Interviewer: A lysine projects from a sheet lined with tyrosines and arginines in our target, an AP2/ERF domain-containing protein from unclassified Euryarchaeota. The binder is a nanobody.

Target: MQIGCGATTKQIRGRRYVYFWHYEERDGHRRQVFRYIGPLGRESTRARLAEAIGSYYDRAGEELRRRRGEALAKASPG

Starting binder: EVQLVESGGGLVQPGGSLTLSCAASGSTSSIGIMAWYRQAPGKKRELVAGIPPDGDTQYMDSVKGRFTISRDNAKNSVYLQMNSLRAEDTAVYYCAAETEYTLSFDYWGQGTLVTVSS

Predicted structure:
């Protein structure tokens, strides 16, 4: 599992837009994906980005807990 | 993957109006910015107008005040209202959408011809 996320921007005709990026796994391959957040400089953009980062780490934490459970189950002698 | 289909092109007199439509289908939940481009014969394709999911529109200078881009996220559609058309607006108009993987306009429609002529 590759954990990582962040922000980047793209400029269109002099206006800059913020995107949230993170890694995800598709068909066994790690891939960087991008999600539109909003125009640079707006409070709503900042809030949406913070929510995206938080949600990403919440999901990553859930996945890690799931994998821990699977590893413990496999270590139980039968 | 996303498919884009344009409609609404045609022949119109100077000063006239047209509405272009573009319907997106397929994996549309990941579409970011959508845009209209145009290409006149012998010219490079140029961005006419762009619209992100939140509606923060952008226009090329020569069309400001005459063209309006709009977006219906529920229908996965984008529209271009073209008013006060001029001969220089004659071009093939293309709908484009960015992909979540490259931040580039990788999805394109087939184009719809707009001819502004007396």

What is our evidence?

Designer: Every structure and outcome here is computed, with nothing measured by experiment. Each mutant is built on and compared with the current lead, initially the starting binder. Swapped residues are the binder's, and the partners they touch are the target's.

Interviewer: Binder Glu98 forms a salt bridge with target Lys10, and both hydrogen-bonds to and rests against Tyr19. Should I expect serine in place of Glu98 to boost binding?

Designer: No, expect a steep decline. No reliable bound arrangement emerges. Serine is short and uncharged, so the likely cost is leaving target Lys10 without its acidic partner.

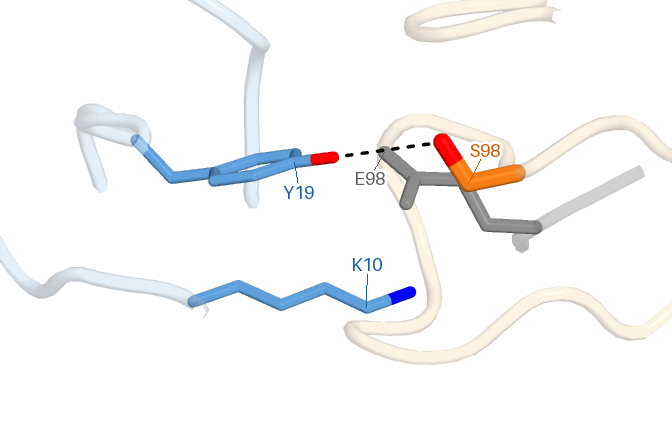
Serine in place of Glu98 near target Lys10 and Tyr19, with the old side chain gray, the new orange and target residues blue. Only one of the repeated predictions is pictured each time, with dashes for its possible hydrogen bonds; some don't hold up in repeat predictions, and the text doesn't count them.

Interviewer: Gln58 lies against target Arg15 and hydrogen-bonds to Tyr17. Describe the change in predicted affinity with valine in place of Gln58.

Designer: Predicted affinity rises, making this the current lead. Valine nestles against target Ile12, Arg13 and Arg15. That nonpolar contact apparently outweighs losing hydrogen bonds to Tyr17 from both the glutamine and binder Asp56.

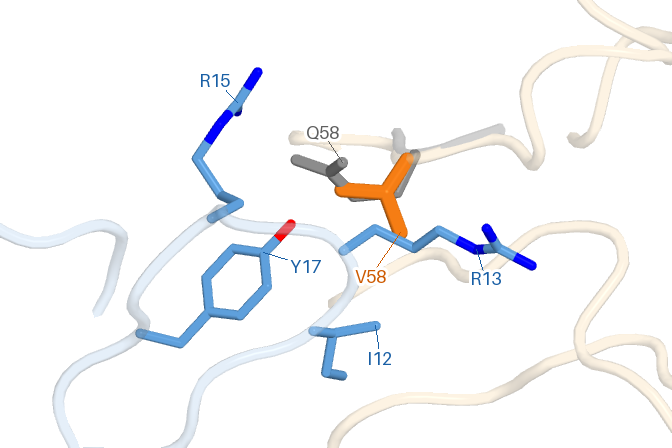
Valine in place of Gln58, with target Ile12, Arg13, Arg15 and Tyr17.

Interviewer: Thr57 grazes target Arg15 and Tyr17. Binder Tyr101 hydrogen-bonds to Arg26 and contacts Arg31 and Val33, while binder Leu103 meets Tyr19 and Phe34 and makes a backbone hydrogen bond with Lys10. Does combining tyrosine in place of Thr57, lysine in place of Tyr101 and aspartate in place of Leu103 weaken or strengthen binding?

Designer: It greatly weakens predicted binding, leaving no dependable pose. Aspartate may suit those aromatic rings poorly, but no swap is isolated.

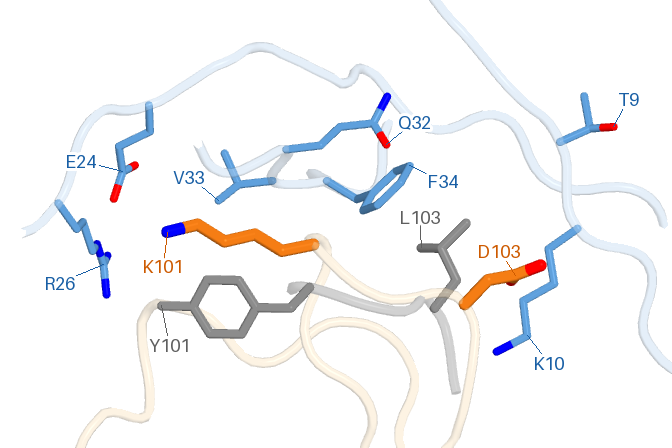
Aspartate in place of Leu103 and lysine in place of Tyr101, overlaid on the earlier pose near target Lys10, Arg26 and Phe34.

Interviewer: Like Thr57, binder Tyr59 only skims the target, in its case at Arg13. Briefly: leucine in place of Thr57, phenylalanine in place of Tyr59, and binding?

Designer: Essentially no predicted effect, so neither is kept. Both settle against target Tyr17 and its neighbors, but binder Asp54 loses Tyr36 and binder Ile33 loses Ile12. Gains and losses may cancel.

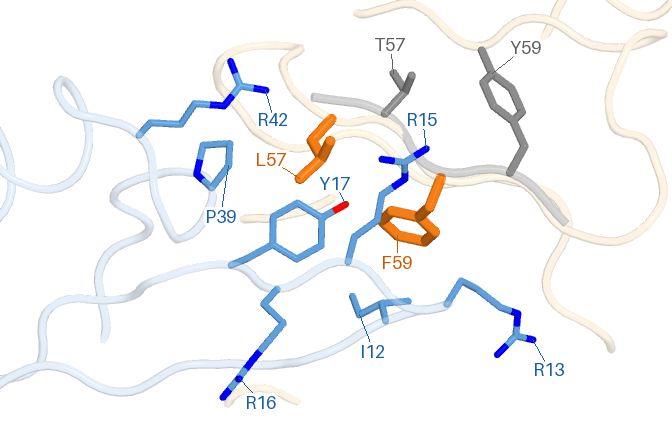
Leucine in place of Thr57 and phenylalanine in place of Tyr59, with target Ile12, Arg13, Arg15 and Tyr17.

Interviewer: Take aspartate in place of Glu98, arginine in place of Tyr101 and proline in place of Leu103, where the old residues engage target Lys10, Tyr19, Phe34 and the Arg26 patch. Would they be worth keeping?

Designer: Yes, predicted binding improves, and this becomes the current lead. Aspartate preserves glutamate's contacts, and proline keeps leucine's while also pressing against target Lys10. Arginine gives up most of tyrosine's contacts, but binder Ile33, Leu47 and Phe105 gain some. A closer fit around target Lys10 and Tyr19 may explain it, though credit belongs to the trio.

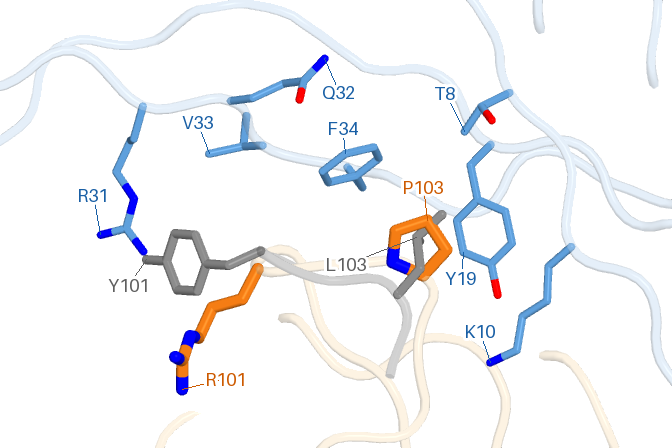
Proline in place of Leu103 and arginine in place of Tyr101, with target Lys10, Tyr19, Arg31 and Phe34.

Interviewer: Asp98 now holds target Lys10 and Tyr19. Binder Gly32 merely brushes Tyr36, and binder Arg101 brushes Arg31, Gln32 and Phe34. Should I expect a boost from alanine in place of Gly32, glycine in place of Asp98 and serine in place of Arg101?

Designer: No, expect a large decline, with no trustworthy placement of the binder. Removing the acid again is my main suspect, though the other swaps may contribute.

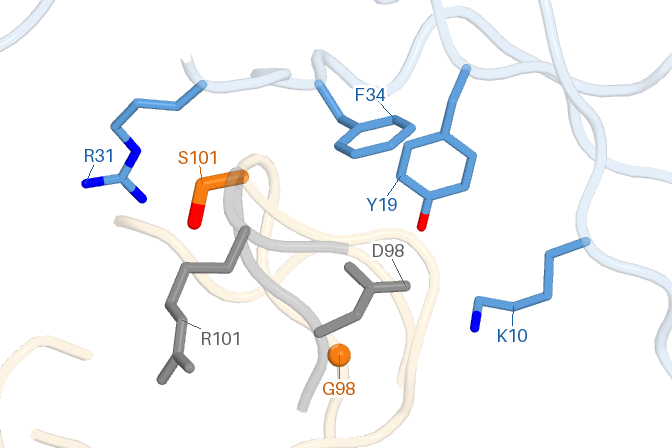
Glycine in place of Asp98 and serine in place of Arg101, with target Lys10, Tyr19, Arg31 and Phe34.

Interviewer: Val58 touches target Ile12 and Arg15, and binder Pro103 touches Lys10, Tyr19 and Phe34. Describe the change with aspartate in place of Val58 and threonine in place of Pro103.

Designer: Predicted affinity falls sharply, and the pose becomes uncertain. Both swaps put polar groups where nonpolar ones fit, so either could be responsible.

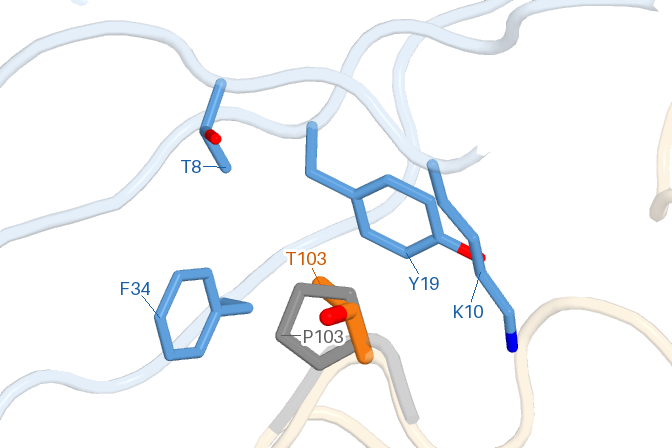
Threonine in place of Pro103, with target Thr8, Lys10, Tyr19 and Phe34.

Interviewer: Asp56 forms salt bridges with target Arg15 and Arg42, contacts Tyr17 and Pro39, and has a backbone hydrogen bond with Tyr17. Does isoleucine in place of Asp56 weaken or strengthen binding?

Designer: It weakens modelled binding severely. Isoleucine keeps the backbone bond and touches Arg15 and Pro39, but probably offers too little in return for both bridges, leaving Arg42 unengaged.

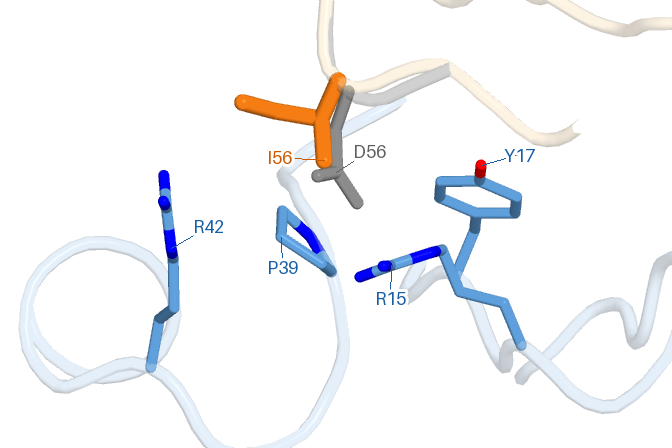
Isoleucine in place of Asp56, with target Arg15, Tyr17, Pro39 and Arg42.

Interviewer: Pro52 sits against target Tyr17 and Tyr36. Briefly: leucine in place of Pro52 and binding?

Designer: It badly impairs predicted binding, and no convincing complex appears. Leucine may be too bulky for the space by those rings.

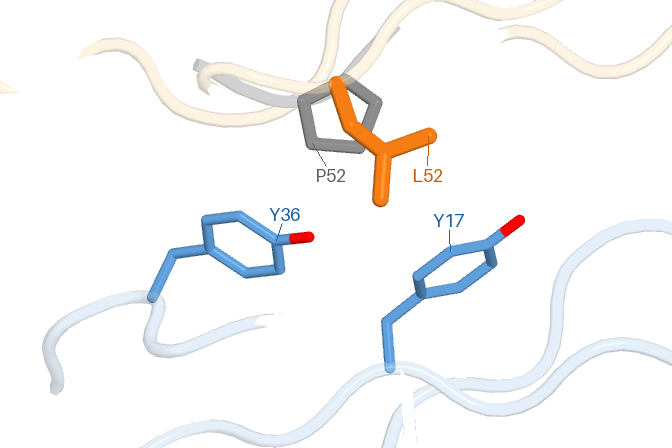
Leucine in place of Pro52, with target Tyr17 and Tyr36.

Interviewer: Back to the partner of target Lys10 and Tyr19. Would tyrosine in place of Asp98 be worth keeping?

Designer: No, expected binding declines steeply, without a reliable pose. A large neutral ring cannot replace the salt bridge and may crowd the site.

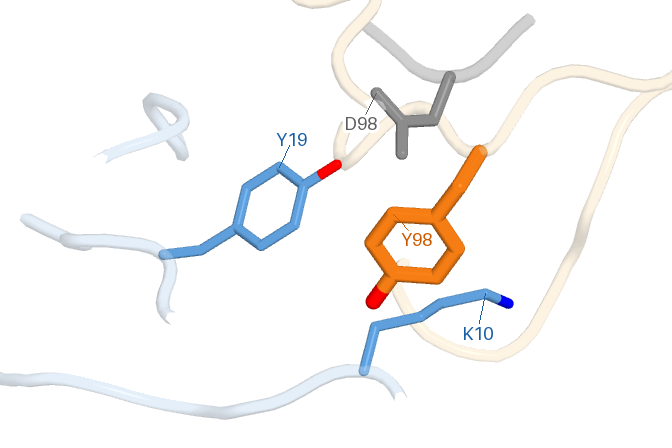
Tyrosine in place of Asp98, with target Lys10 and Tyr19.

Interviewer: Pro53 leans on target Tyr36. Should I expect leucine in place of Pro53 to boost binding?

Designer: No, expect a large decline. Leucine still reaches Tyr36, but among other shifts, binder Asp98 loses its bridge to Lys10. Proline may hold a loop shape that seats the wider interface.

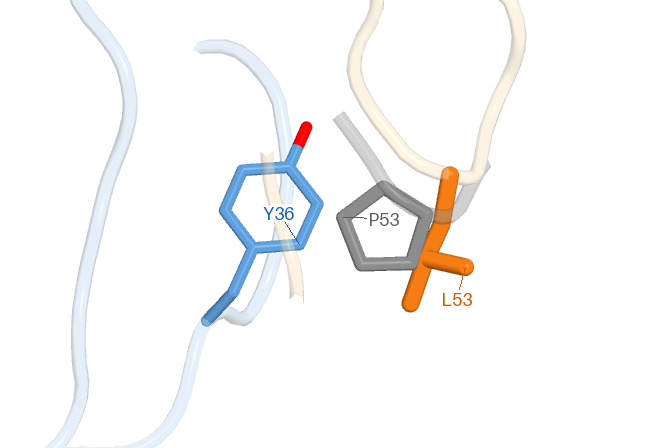
Leucine in place of Pro53, with target Tyr36.

Interviewer: Describe the change with alanine in place of Pro52, the residue against target Tyr17 and Tyr36.

Designer: Predicted affinity holds about steady, and proline stays. Alanine touches only Tyr36, while binder Asp56 trades one hydrogen bond to Tyr17 for another. A compact side chain seems sufficient here.

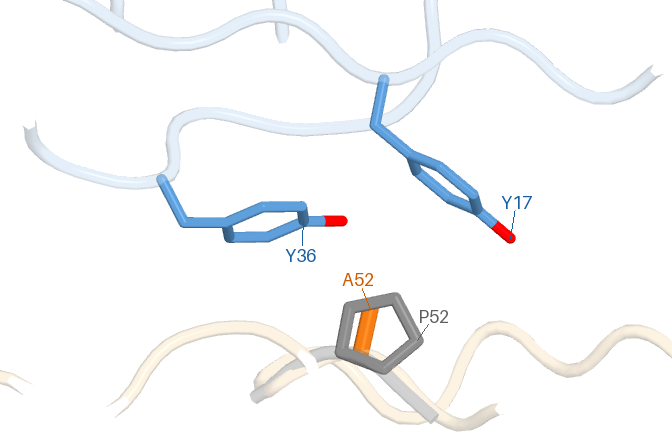
Alanine in place of Pro52, with target Tyr17 and Tyr36.

Interviewer: Asp56 bridges target Arg15 and Arg42, while binder Thr102 hardly reaches Phe34. Does tryptophan in place of Asp56, with serine in place of Thr102, weaken or strengthen binding?

Designer: It strengthens predicted binding, and both enter the current lead. Tryptophan keeps the backbone bond to target Tyr17 and lies against Pro39 and Arg42, while serine stays peripheral. A broad ring against proline and arginine may repay the lost bridges as isoleucine could not, though neither swap is tested alone.

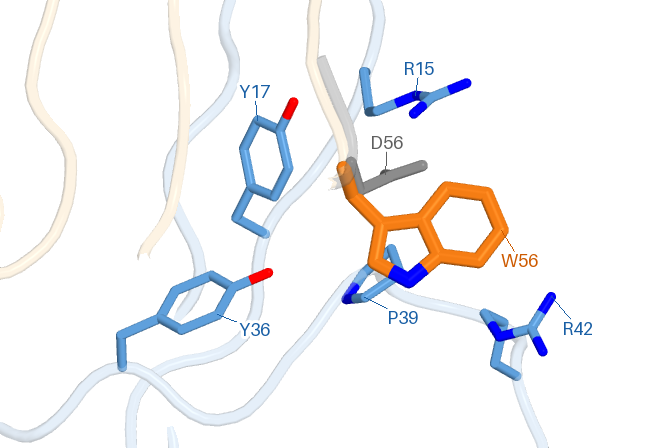
Tryptophan in place of Asp56, with target Arg15, Tyr17, Pro39 and Arg42.

Interviewer: Trp56 covers target Pro39 and Arg42, binder Asp98 pairs with Lys10, and binder Ser104 grazes that lysine. Briefly: aspartate in place of Trp56, glutamate in place of Asp98, asparagine in place of Ser104, and binding?

Designer: Predicted binding is heavily impaired. The bridges to target Arg15 and Arg42 return and glutamate holds Lys10, but binder Ile33 slips off Tyr19 and binder Pro103 no longer presses on Lys10. Packing may matter more than extra charge pairs.

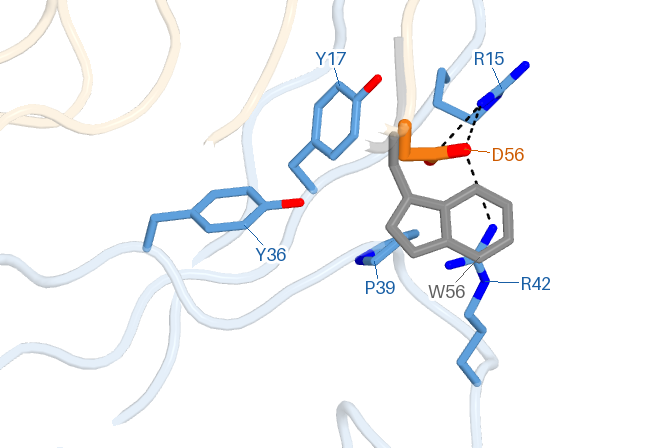
Aspartate in place of Trp56, with target Arg15, Tyr17, Pro39 and Arg42.

Interviewer: Asp54 hydrogen-bonds to target Tyr36 and bridges Arg48. Would glutamate in place of Asp54 be worth keeping alongside swaps at two sites just described, aspartate in place of Trp56 and glutamate in place of Ser104?

Designer: No, computed binding declines. Binder Glu54 keeps Tyr36 but loses the Arg48 bridge, and binder Asp56 only bridges Arg42. Those reduced contacts plausibly contribute, though the swaps cannot be separated.

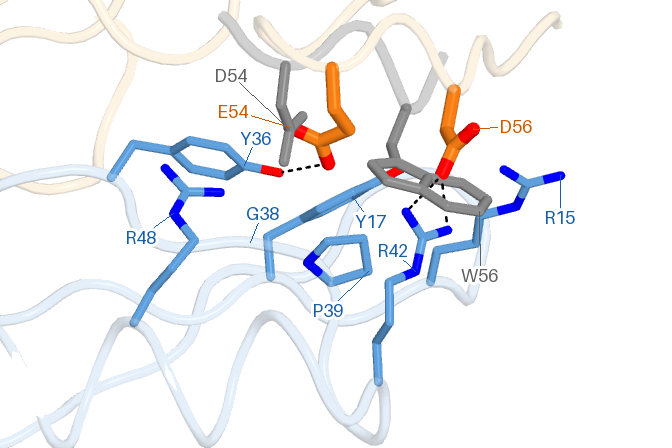
Glutamate in place of Asp54 and aspartate in place of Trp56, with target Tyr36, Arg42 and Arg48.

Interviewer: Val58 contacts target Ile12 and Arg13, and binder Arg101 sits near the similarly charged Arg31. Should I expect a boost from arginine in place of Val58 and tyrosine in place of Arg101?

Designer: No, expect a decline. Tyrosine rests on target Arg31, but the new arginine approaches Arg15, and binder Glu100 loses its bridge to Arg26. Repulsion and that lost bridge are plausible causes.

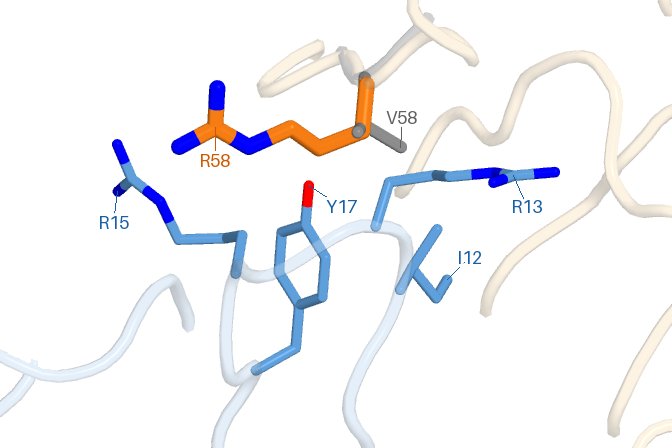
Arginine in place of Val58, with target Ile12, Arg13, Arg15 and Tyr17.

Interviewer: Describe the change with leucine in place of Asp98, which holds target Lys10 and Tyr19, and methionine in place of Arg101, beside target Arg31.

Designer: Predicted affinity plunges, with no credible pose. Any relief from repulsion is probably swamped by losing the acid.

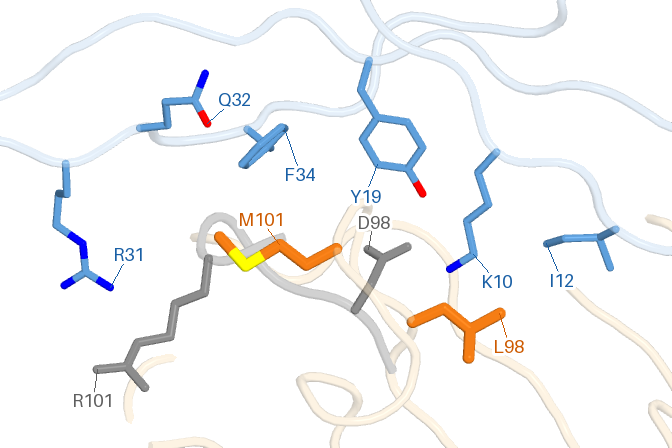
Leucine in place of Asp98 and methionine in place of Arg101, overlaid on the earlier pose near target Lys10, Tyr19 and Arg31.

Interviewer: Consider glycine in place of Pro52, by target Tyr17 and Tyr36; tyrosine in place of Arg101, by Arg31; and glutamate in place of Ser104, by Lys10. Does that weaken or strengthen binding?

Designer: It weakens predicted binding drastically, and the binder's placement is unresolved. Glycine may loosen the loop and remove contact with the tyrosines, but both companion swaps also appear in other poorer mutants.

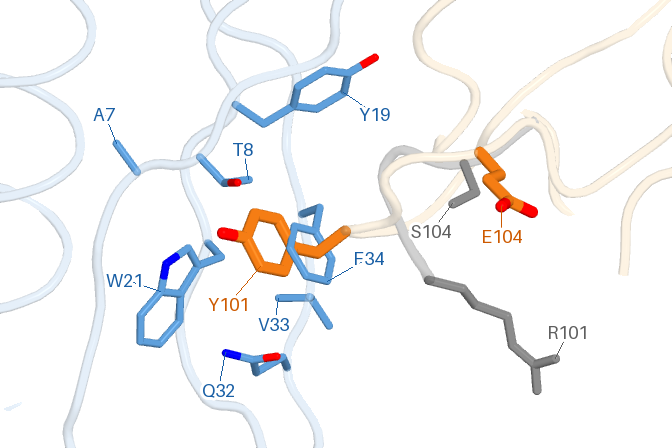
Tyrosine in place of Arg101 and glutamate in place of Ser104, overlaid on the earlier pose near target Tyr19, Trp21 and Phe34.

Interviewer: Which design comes out best overall?

Designer: The one carrying Trp56, Val58, Asp98, Arg101, Ser102 and Pro103. Its predicted binding is far better than the starting binder's, and its interface is modelled with confidence.

Final binder: EVQLVESGGGLVQPGGSLTLSCAASGSTSSIGIMAWYRQAPGKKRELVAGIPPDGWTVYMDSVKGRFTISRDNAKNSVYLQMNSLRAEDTAVYYCAADTERSPSFDYWGQGTLVTVSS

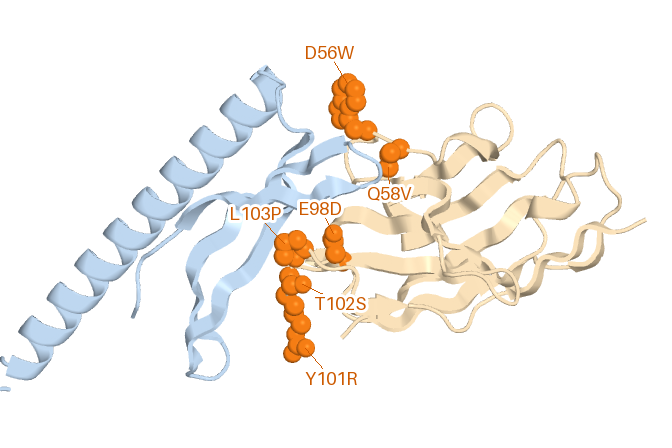
The final complex, with the target pale blue, the binder pale orange and side chains that differ from the start as orange spheres.

Interviewer: What does this target want from a binder?

Designer: The predictions favor an acid at binder position 98, facing target Lys10 and Tyr19, with nonpolar Pro103 alongside. They favor compact proline or alanine at 52 and proline at 53 against target Tyr36, valine at 58 by Ile12, and tryptophan at 56 over Pro39 and Arg42. The best design also retains binder Ile33 among the tyrosines, and binder Asp54 and Glu100 paired with target Arg48 and Arg26.

They disfavor removing the acid at 98, leucine at 52 or 53, isoleucine at 56 and, judging from combined swaps, charges at 58 or 103. Although this surface is rich in positive charge, the predictions favor well-placed acids amid close packing over simply adding more acids.